A phenylalanine side chain projected from a strand of the target, a KTSC domain-containing protein from the Bacteroidota/Chlorobiota group, with loops and the face of a helix around it. A nanobody of 125 residues was modelled against this site. Every structure described here, and every gain, loss or lack of change in binding, was a computed estimate and not a measurement.

Target sequence: MRIINSFIKENIKVTIFDFDLKYVIKFEFGSLEQTYKVDKLEFTNHLDLEEKIDQNFIKSVNKRFDRMSKDLSCLYM

Starting binder sequence: EVQLVESGGRLVRTGGSLRLSCAASGYTFSLGNVGWFRQAPGKEREVVAAIAVLYGITWYADSVKGRFTISRDNAKNTVYLQMNSLKPEDTAVYYCARTKYPTPGFYDAESYDYWGQGTQVTVSS

Backbone model:
Amino acid sequence: MRIINSFIKENIKVTIFDFDLKYVIKFEFGSLEQTYKVDKLEFTNHLDLEEKIDQNFIKSVNKRFDRMSKDLSCLYM
Amino acid sequence: EVQLVESGGRLVRTGGSLRLSCAASGYTFSLGNVGWFRQAPGKEREVVAAIAVLYGITWYADSVKGRFTISRDNAKNTVYLQMNSLKPEDTAVYYCARTKYPTPGFYDAESYDYWGQGTQVTVSS
Repeated sequence: MRIINSFIKENIKVTIFDFDLKYVIKFEFGSLEQTYKVDKLEFTNHLDLEEKIDQNFIKSVNKRFDRMSKDLSCLYM
Repeated sequence: EVQLVESGGRLVRTGGSLRLSCAASGYTFSLGNVGWFRQAPGKEREVVAAIAVLYGITWYADSVKGRFTISRDNAKNTVYLQMNSLKPEDTAVYYCARTKYPTPGFYDAESYDYWGQGTQVTVSS
């Protein structure tokens, strides 16, 4: 698995990997991670994929991180 | 009940430095974000710096990058804002605010659940 690109968007680290016939997209905020695997054939190239990771998609990722943070806080109690 | 108490605001000369403190009482200090906001007369409240305390992830508004530093001391349940190279436009009431849980959204004042009373910073020419 090789890193194609990594950037920060709305305080989330986004890393795109080349893995066989798939792109792997990892979103990170602190100790929390969300990972997606997508077929390369659905995209022209990784830049096409990156453009589709738009503001609405990031909002959904953030919303899940908010819920994940609440859940994780129960383990610290 | 979570309480936030700001301190350290005072009159300083242009080019001077000042450190603000935000002391928190409560059980889950390290789980939330702490943000420093400021409000100048006639202007909207704006976020200047924030930290996700649990992770140590910091954020700065463009207007203060390189001049302000946010930091934490978990043993004292305190977050600091070191303000260097102060300018007259930094004059404002500075507020400390806290979210319940860490979130990547540092910017939105409405996401902050607890607010301090504010401390006045005045930068003279």

Residues were numbered sequentially along each chain, not by an antibody scheme, which made that phenylalanine Phe29. The binder's CDR2 lay over Phe29 and the following loop, CDR3 stretched from the target's Asn11 to the helix, and CDR1 met the helix at Tyr76. Each mutant was built on and compared with the working design, the best sequence up to that point.

The first mutant combined Tyr55 to His and Trp59 to Thr in CDR2 with Pro102 to Met in CDR3. Tyr55 had rested on the target's Phe29, Gly30 and Ser31 and hydrogen-bonded to Ser31, while Trp59 had grazed Asn11. Pro102 had touched Phe29 and Ser69, with a backbone hydrogen bond to the serine. The mutant's predicted engagement with the target faded. No reliable bound arrangement emerged, and the loss could not be assigned to any one substitution.

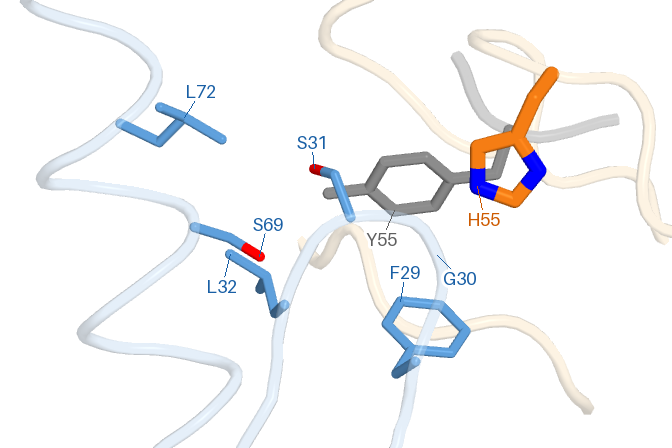
Tyr55 to His, overlaid on the earlier pose, with the old side chain in gray, the new one in orange and target residues including Phe29, Gly30 and Ser31 in blue. Dashes in these pictures mark polar contacts in a single prediction; the description keeps to bonds found in a majority of the models.

In CDR3, Phe106 to Leu replaced a ring that had leaned on the target's Asn11. The substitution was predicted to be unfavorable for binding. The mutant could not be placed with confidence; in these surroundings, the smaller leucine may have covered the Asn11 loop less well.

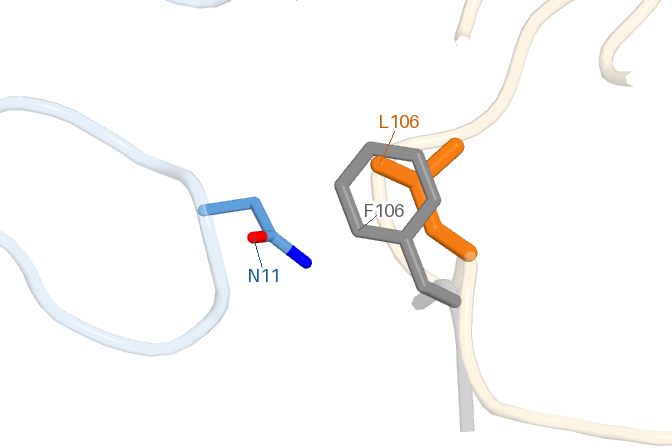
Phe106 to Leu beside the target's Asn11.

Tyr55 to Asn, Tyr101 to Gln and Pro104 to Trp came together. Tyr55 had covered the target's Phe29 to Ser31, and Tyr101 had lain along the helix at Ser69, Lys70 and Ser73. Pro104 had nestled among the target's Ile12, Phe29, Asn62 and Phe65, its backbone bonded to Asn11. For the modelled complex, this was an affinity-reducing change. Its contacts were uncertain. A tryptophan could well have crowded the proline's niche, though that substitution was not tested alone.

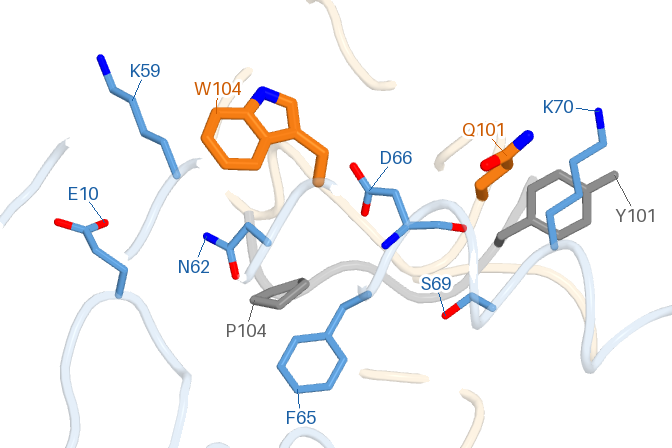
Pro104 to Trp and Tyr101 to Gln, overlaid on the earlier pose, near the target's Asn62, Phe65, Ser69 and Lys70.

Tyr55 to Asn was also made by itself, exchanging the ring on the target's Phe29, Gly30 and Ser31 for a short amide. Computed affinity for the target worsened, and no convincing pose was found. Asparagine can form hydrogen bonds, but it probably lacked the reach and flat surface to span that stretch.

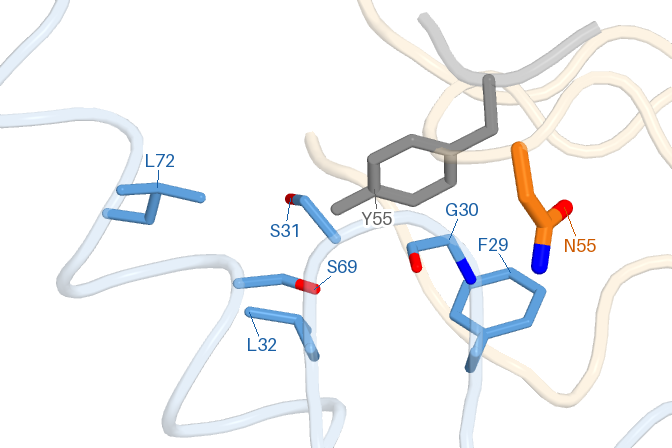
Tyr55 to Asn, overlaid on the earlier pose, with the target's Phe29, Gly30, Ser31 and Leu32.

Tyr101 to Asn made the same exchange in CDR3, where the ring had met the target's Ser69, Lys70 and Ser73. With it, the binder's predicted hold on the target loosened. The binding geometry was left unresolved. A tyrosine can lie across small serines and the carbon stem of a lysine, and asparagine was likely too short to do so.

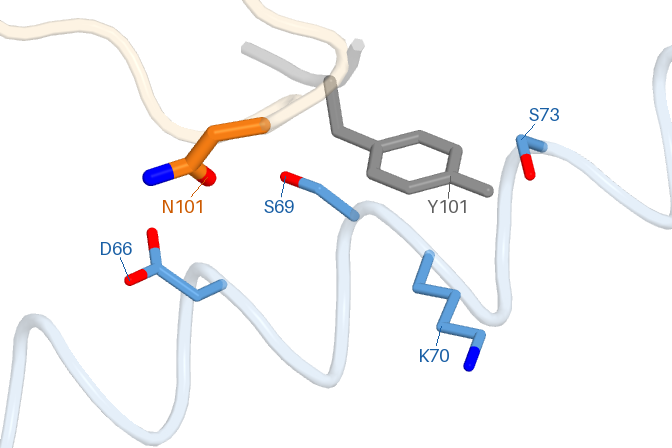
Tyr101 to Asn, overlaid on the earlier pose, facing the target's Ser69, Lys70 and Ser73.

Tyr55 to Ala put a methyl group in place of the side chain that had covered the target's Phe29 and Gly30 and bonded to Ser31. The interface was predicted to bind worse, with no dependable pose. As with asparagine, the missing ring and hydroxyl offered the simplest explanation.

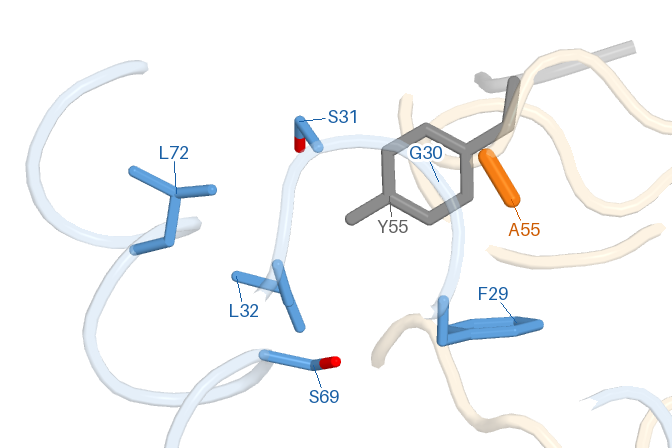
Tyr55 to Ala beside the target's Phe29, Gly30 and Ser31.

Ile57 to His changed another CDR2 residue that had pressed against the target's Phe29. In the prediction, engagement with the target weakened. The histidine's contacts could not be established, but a polar imidazole was plausibly a poorer partner for the phenyl ring than a branched hydrocarbon.

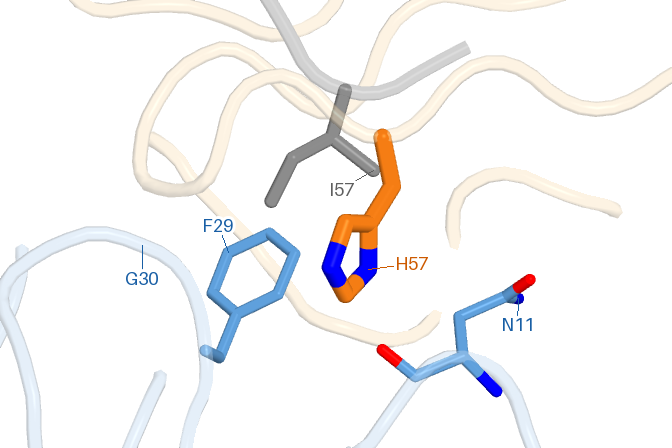
Ile57 to His, overlaid on the earlier pose, with the target's Asn11, Phe29 and Gly30.

The next mutant carried Ile57 to Ser, Trp59 to Thr and Thr103 to Leu. On the target, the old residues had respectively touched Phe29, brushed Asn11 and hydrogen-bonded to Asp66. The set was computed to be unfavorable for binding and gave no trustworthy complex. Serine offers little nonpolar surface and a leucine side chain cannot hydrogen-bond, so several losses may have added up.

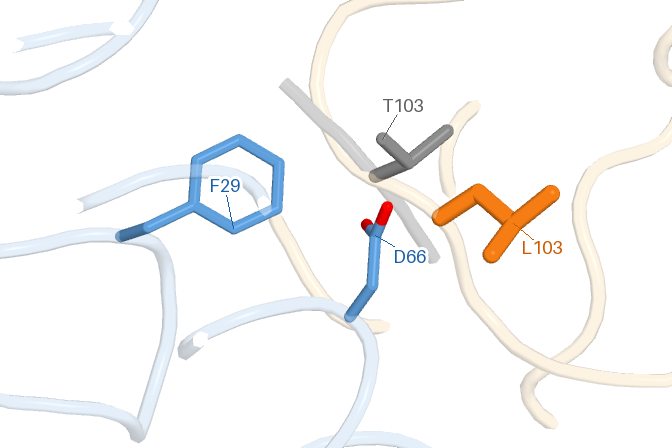
Thr103 to Leu with the target's Phe29 and Asp66.

Thr103 to Asp altered only the binder's hydrogen-bond partner for the target's Asp66. In the modelled complex, the change reduced affinity, and the binder's position became uncertain. A likely reason was the loss of the threonine hydroxyl as a donor, perhaps compounded by repulsion between the carboxylates.

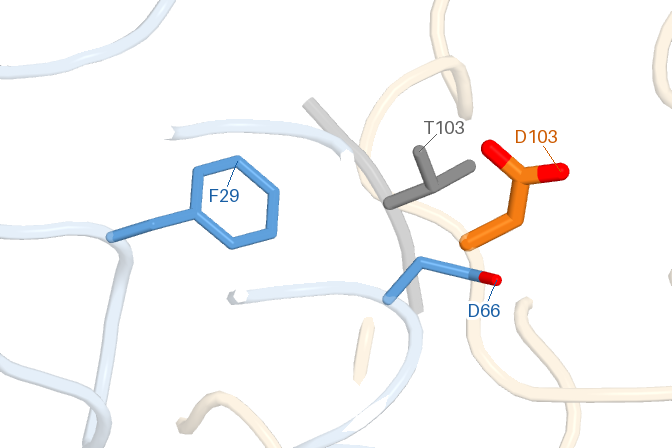
Thr103 to Asp with the target's Phe29 and Asp66.

Further along CDR3, Ser111 to Lys lengthened a residue that had made no lasting contact with the target. Predicted affinity improved greatly. Lys111 formed a salt bridge with the target's Asp66, which also kept its bond to Thr103. Elsewhere, the binder's Leu54 came to rest on Tyr76, while its Pro102 lost contact with Phe29. The long, positively charged side chain probably helped by reaching an acid that serine could not. This mutant became the working design.

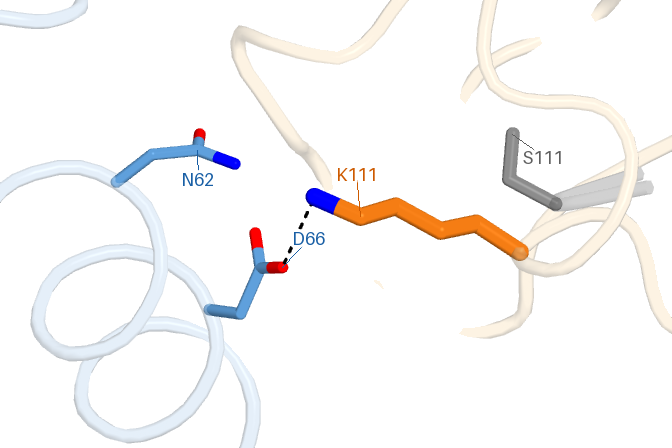
Ser111 to Lys with the target's Asn62 and Asp66.

On that background, Tyr55 to Leu replaced the ring that still covered the target's Phe29, Gly30 and Ser31. The binder's modelled hold loosened sharply, leaving no well-defined pose. Hydrophobicity alone seemed insufficient here, since leucine is neither flat nor able to bond to Ser31 through its side chain.

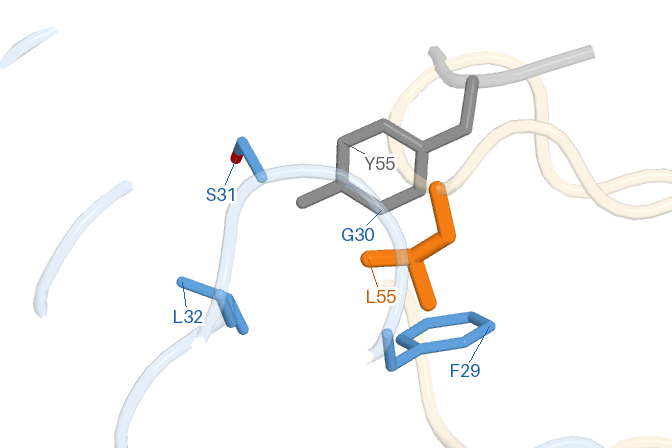
Tyr55 to Leu, overlaid on the earlier pose, beside the target's Phe29, Gly30, Ser31 and Leu32.

Trp59 to Gln, Tyr101 to Trp and Thr103 to Tyr were combined. The original residues had, in that order, skimmed the target's Asn11, lain on Ser69, Lys70 and Ser73, and bonded to Asp66. The resulting interface was predicted to bind far worse. Gln59 hydrogen-bonded to Asn11, Trp101 touched Lys70, Ser73 and Met77 but not Ser69, and Tyr103 leaned on Asp66 without a hydrogen bond. The binder's Tyr107 also lost a hydrogen bond to the target's Glu10. The new contacts apparently did not repay those given up, though the separate effects stayed unknown.

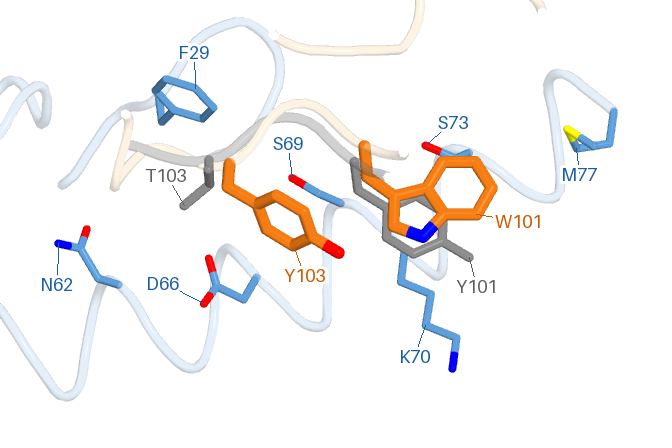
Tyr101 to Trp and Thr103 to Tyr along the target's Asp66, Ser69, Lys70, Ser73 and Met77.

Tyr101 to Glu, Pro104 to Phe and Gly105 to Asn all fell in CDR3. Tyr101 had lain on the target's helix, Pro104 had sat among Asn11, Ile12, Phe29, Asn62 and Phe65, and Gly105 had just reached Asn62. Expected engagement with the target fell steeply, and no credible complex was obtained. Proline and glycine both have unusual backbone preferences, so the loop's shape may have suffered along with its packing.

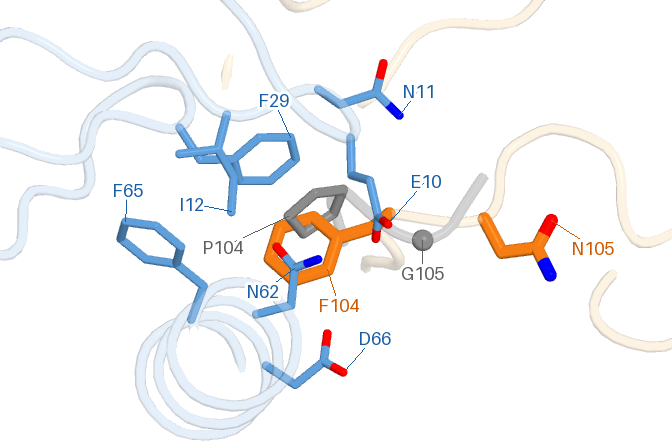
Pro104 to Phe and Gly105 to Asn among the target's Asn11, Ile12, Phe29, Asn62 and Phe65.

In CDR1, Ser30 to Arg changed a binder residue with no consistent partner on the target. It was predicted to be about neutral for binding. The arginine found no partner either, suggesting that added positive charge did little without an acid in reach. It was not carried forward.

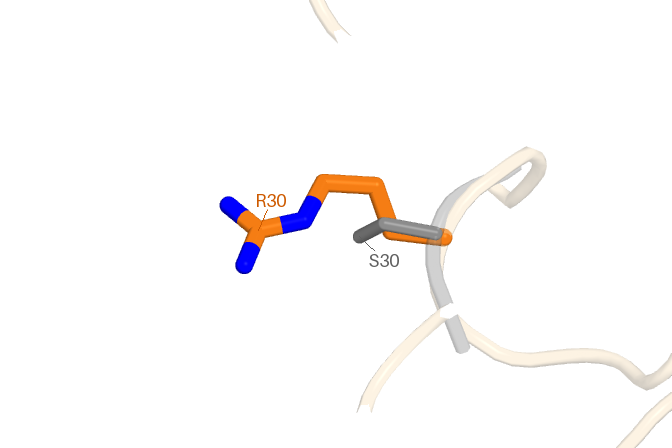
Ser30 to Arg, with no target residue near enough to be drawn.

Another mutant joined Ala52 to Gly, Tyr55 to Arg and Tyr107 to Leu. Ala52 had lightly touched the target's Phe29, Tyr55 had covered Phe29 to Ser31, and Tyr107 had bonded to Glu10. For the computed complex, this was a strongly affinity-reducing change. No new contacts could be assigned with confidence. The result fitted the other replacements of Tyr55, although either accompanying substitution could have contributed.

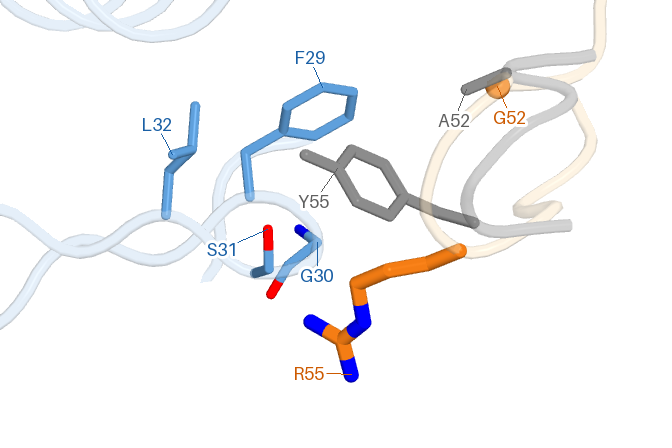
Tyr55 to Arg and Ala52 to Gly, overlaid on the earlier pose, near the target's Phe29, Gly30 and Ser31.

Thr103 to Arg placed a long, basic side chain where threonine had bonded to the target's Asp66. Estimated affinity worsened greatly, and the binder had no settled placement. An opposite charge was evidently not enough. Taken with the aspartate mutant, this suggested that the position suited a small, neutral hydrogen-bond donor.

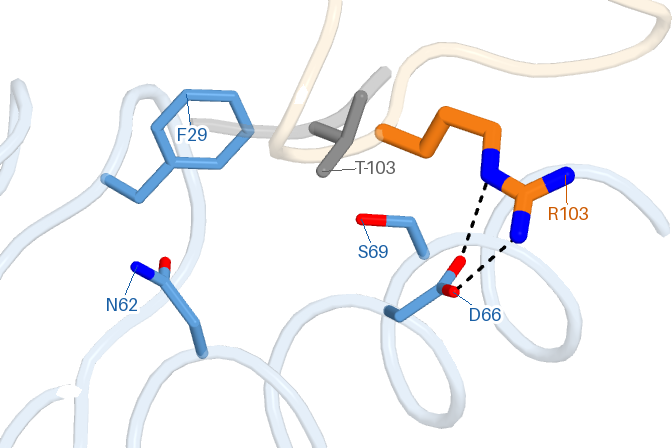
Thr103 to Arg with the target's Phe29, Asn62, Asp66 and Ser69.

Ala52 to Val, Phe106 to Leu and Tyr107 to Glu were made together. Ala52 had grazed the target's Phe29, Phe106 had by then touched both Asn11 and Phe29, and Tyr107 had bonded to Glu10. With these substitutions, the binder's predicted hold tightened, and the mutant became the working design.

Val52 sat against Phe29, Leu106 kept the contact with Asn11, and Glu107 hydrogen-bonded to Asn11, although it lay near the like charge of Glu10. The binder's Pro102 also gained packing against Phe29 and Ser69. A closer fit around Phe29 and the new bond may have outweighed the repulsion. No single substitution could be credited, and Phe106 to Leu alone had been unfavorable in the prediction for the starting design.

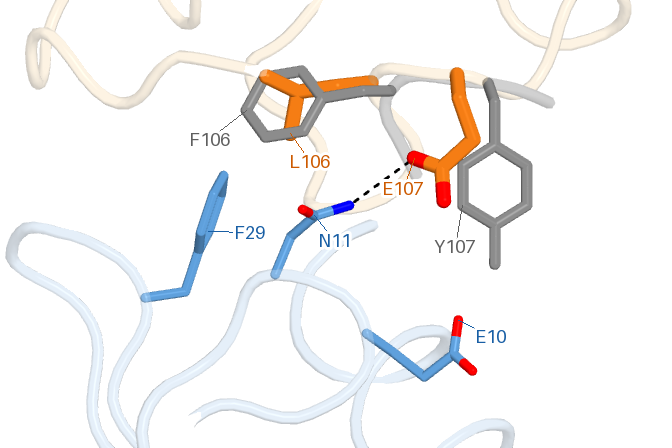
Tyr107 to Glu and Phe106 to Leu with the target's Glu10, Asn11 and Phe29.

Tyr55 to Ile and Ile57 to Thr were combined with Glu107 to Tyr. Tyr55 had spanned the target's Phe29, Gly30 and Ser31, Ile57 had touched Phe29, and Glu107 had bonded to Asn11 near Glu10. The interface was predicted to bind far worse, and its geometry was unclear. Thinner coverage of Phe29 and the loss of the bond to Ser31 were plausible causes, but the effect of restoring Tyr107 could not be separated from them.

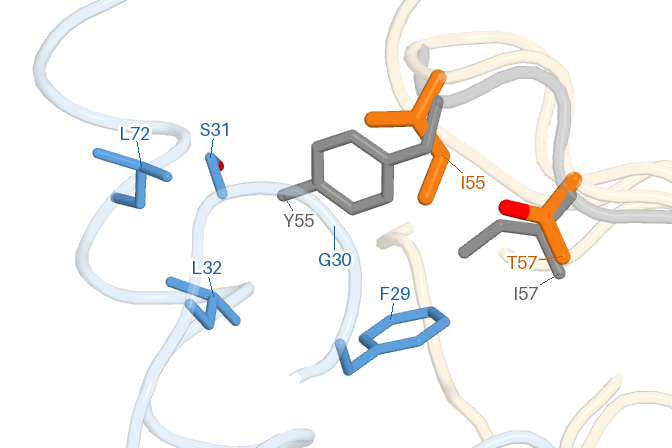
Tyr55 to Ile and Ile57 to Thr beside the target's Phe29, Gly30 and Ser31.

Trp59 to Asn replaced a CDR2 residue that had only brushed the target's Asn11. Predicted engagement with the target dropped sharply, and no reliable pose remained. So slight a contact did not explain so large a loss. The tryptophan may instead have supported the binder's own loops.

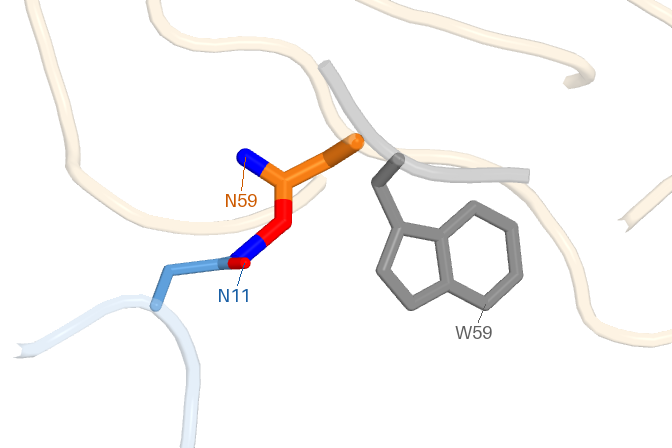
Trp59 to Asn near the target's Asn11.

The best design overall carried Ala52 to Val, Phe106 to Leu, Tyr107 to Glu and Ser111 to Lys. It was predicted to bind far better than the starting binder, with moderate confidence in the modelled interface.

Final binder sequence: EVQLVESGGRLVRTGGSLRLSCAASGYTFSLGNVGWFRQAPGKEREVVAAIVVLYGITWYADSVKGRFTISRDNAKNTVYLQMNSLKPEDTAVYYCARTKYPTPGLEDAEKYDYWGQGTQVTVSS

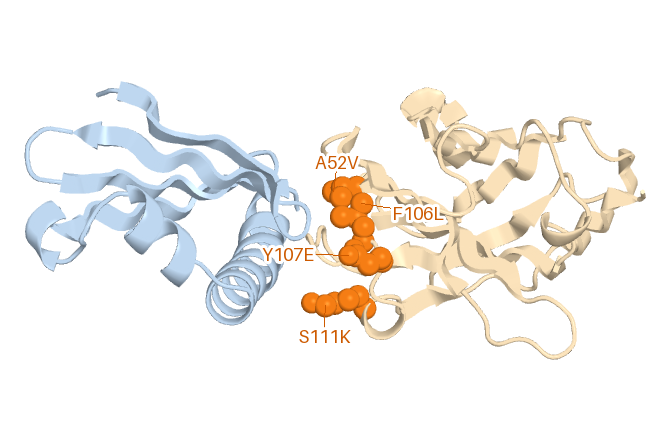
The whole final complex, with the target in pale blue, the binder in pale orange and the side chains that differed from the start as orange spheres.

The predictions favored a binder that surrounded the target's Phe29 with compact nonpolar side chains, namely Val52, Ile57, Pro102 and Pro104, the prolines also making backbone hydrogen bonds. They favored tyrosine at binder position 55, to cover the adjoining loop and bond to Ser31, and at 101, to lie along the helix, where the binder's Leu31 and Leu54 met Tyr76. The target's Asp66 was best served by a small, neutral donor at 103 and a lysine reaching in from 111, the only substitution that improved predicted binding by itself. Leu106 and Glu107 met the target's Asn11, but were favored only as a set with Val52.

The computed results argued against replacing Tyr55, Tyr101 or even the lightly engaged Trp59, against polar residues at 57, and against charged or bulky ones at 103. Large rings at 104 also fared poorly, though they were only tried alongside other substitutions.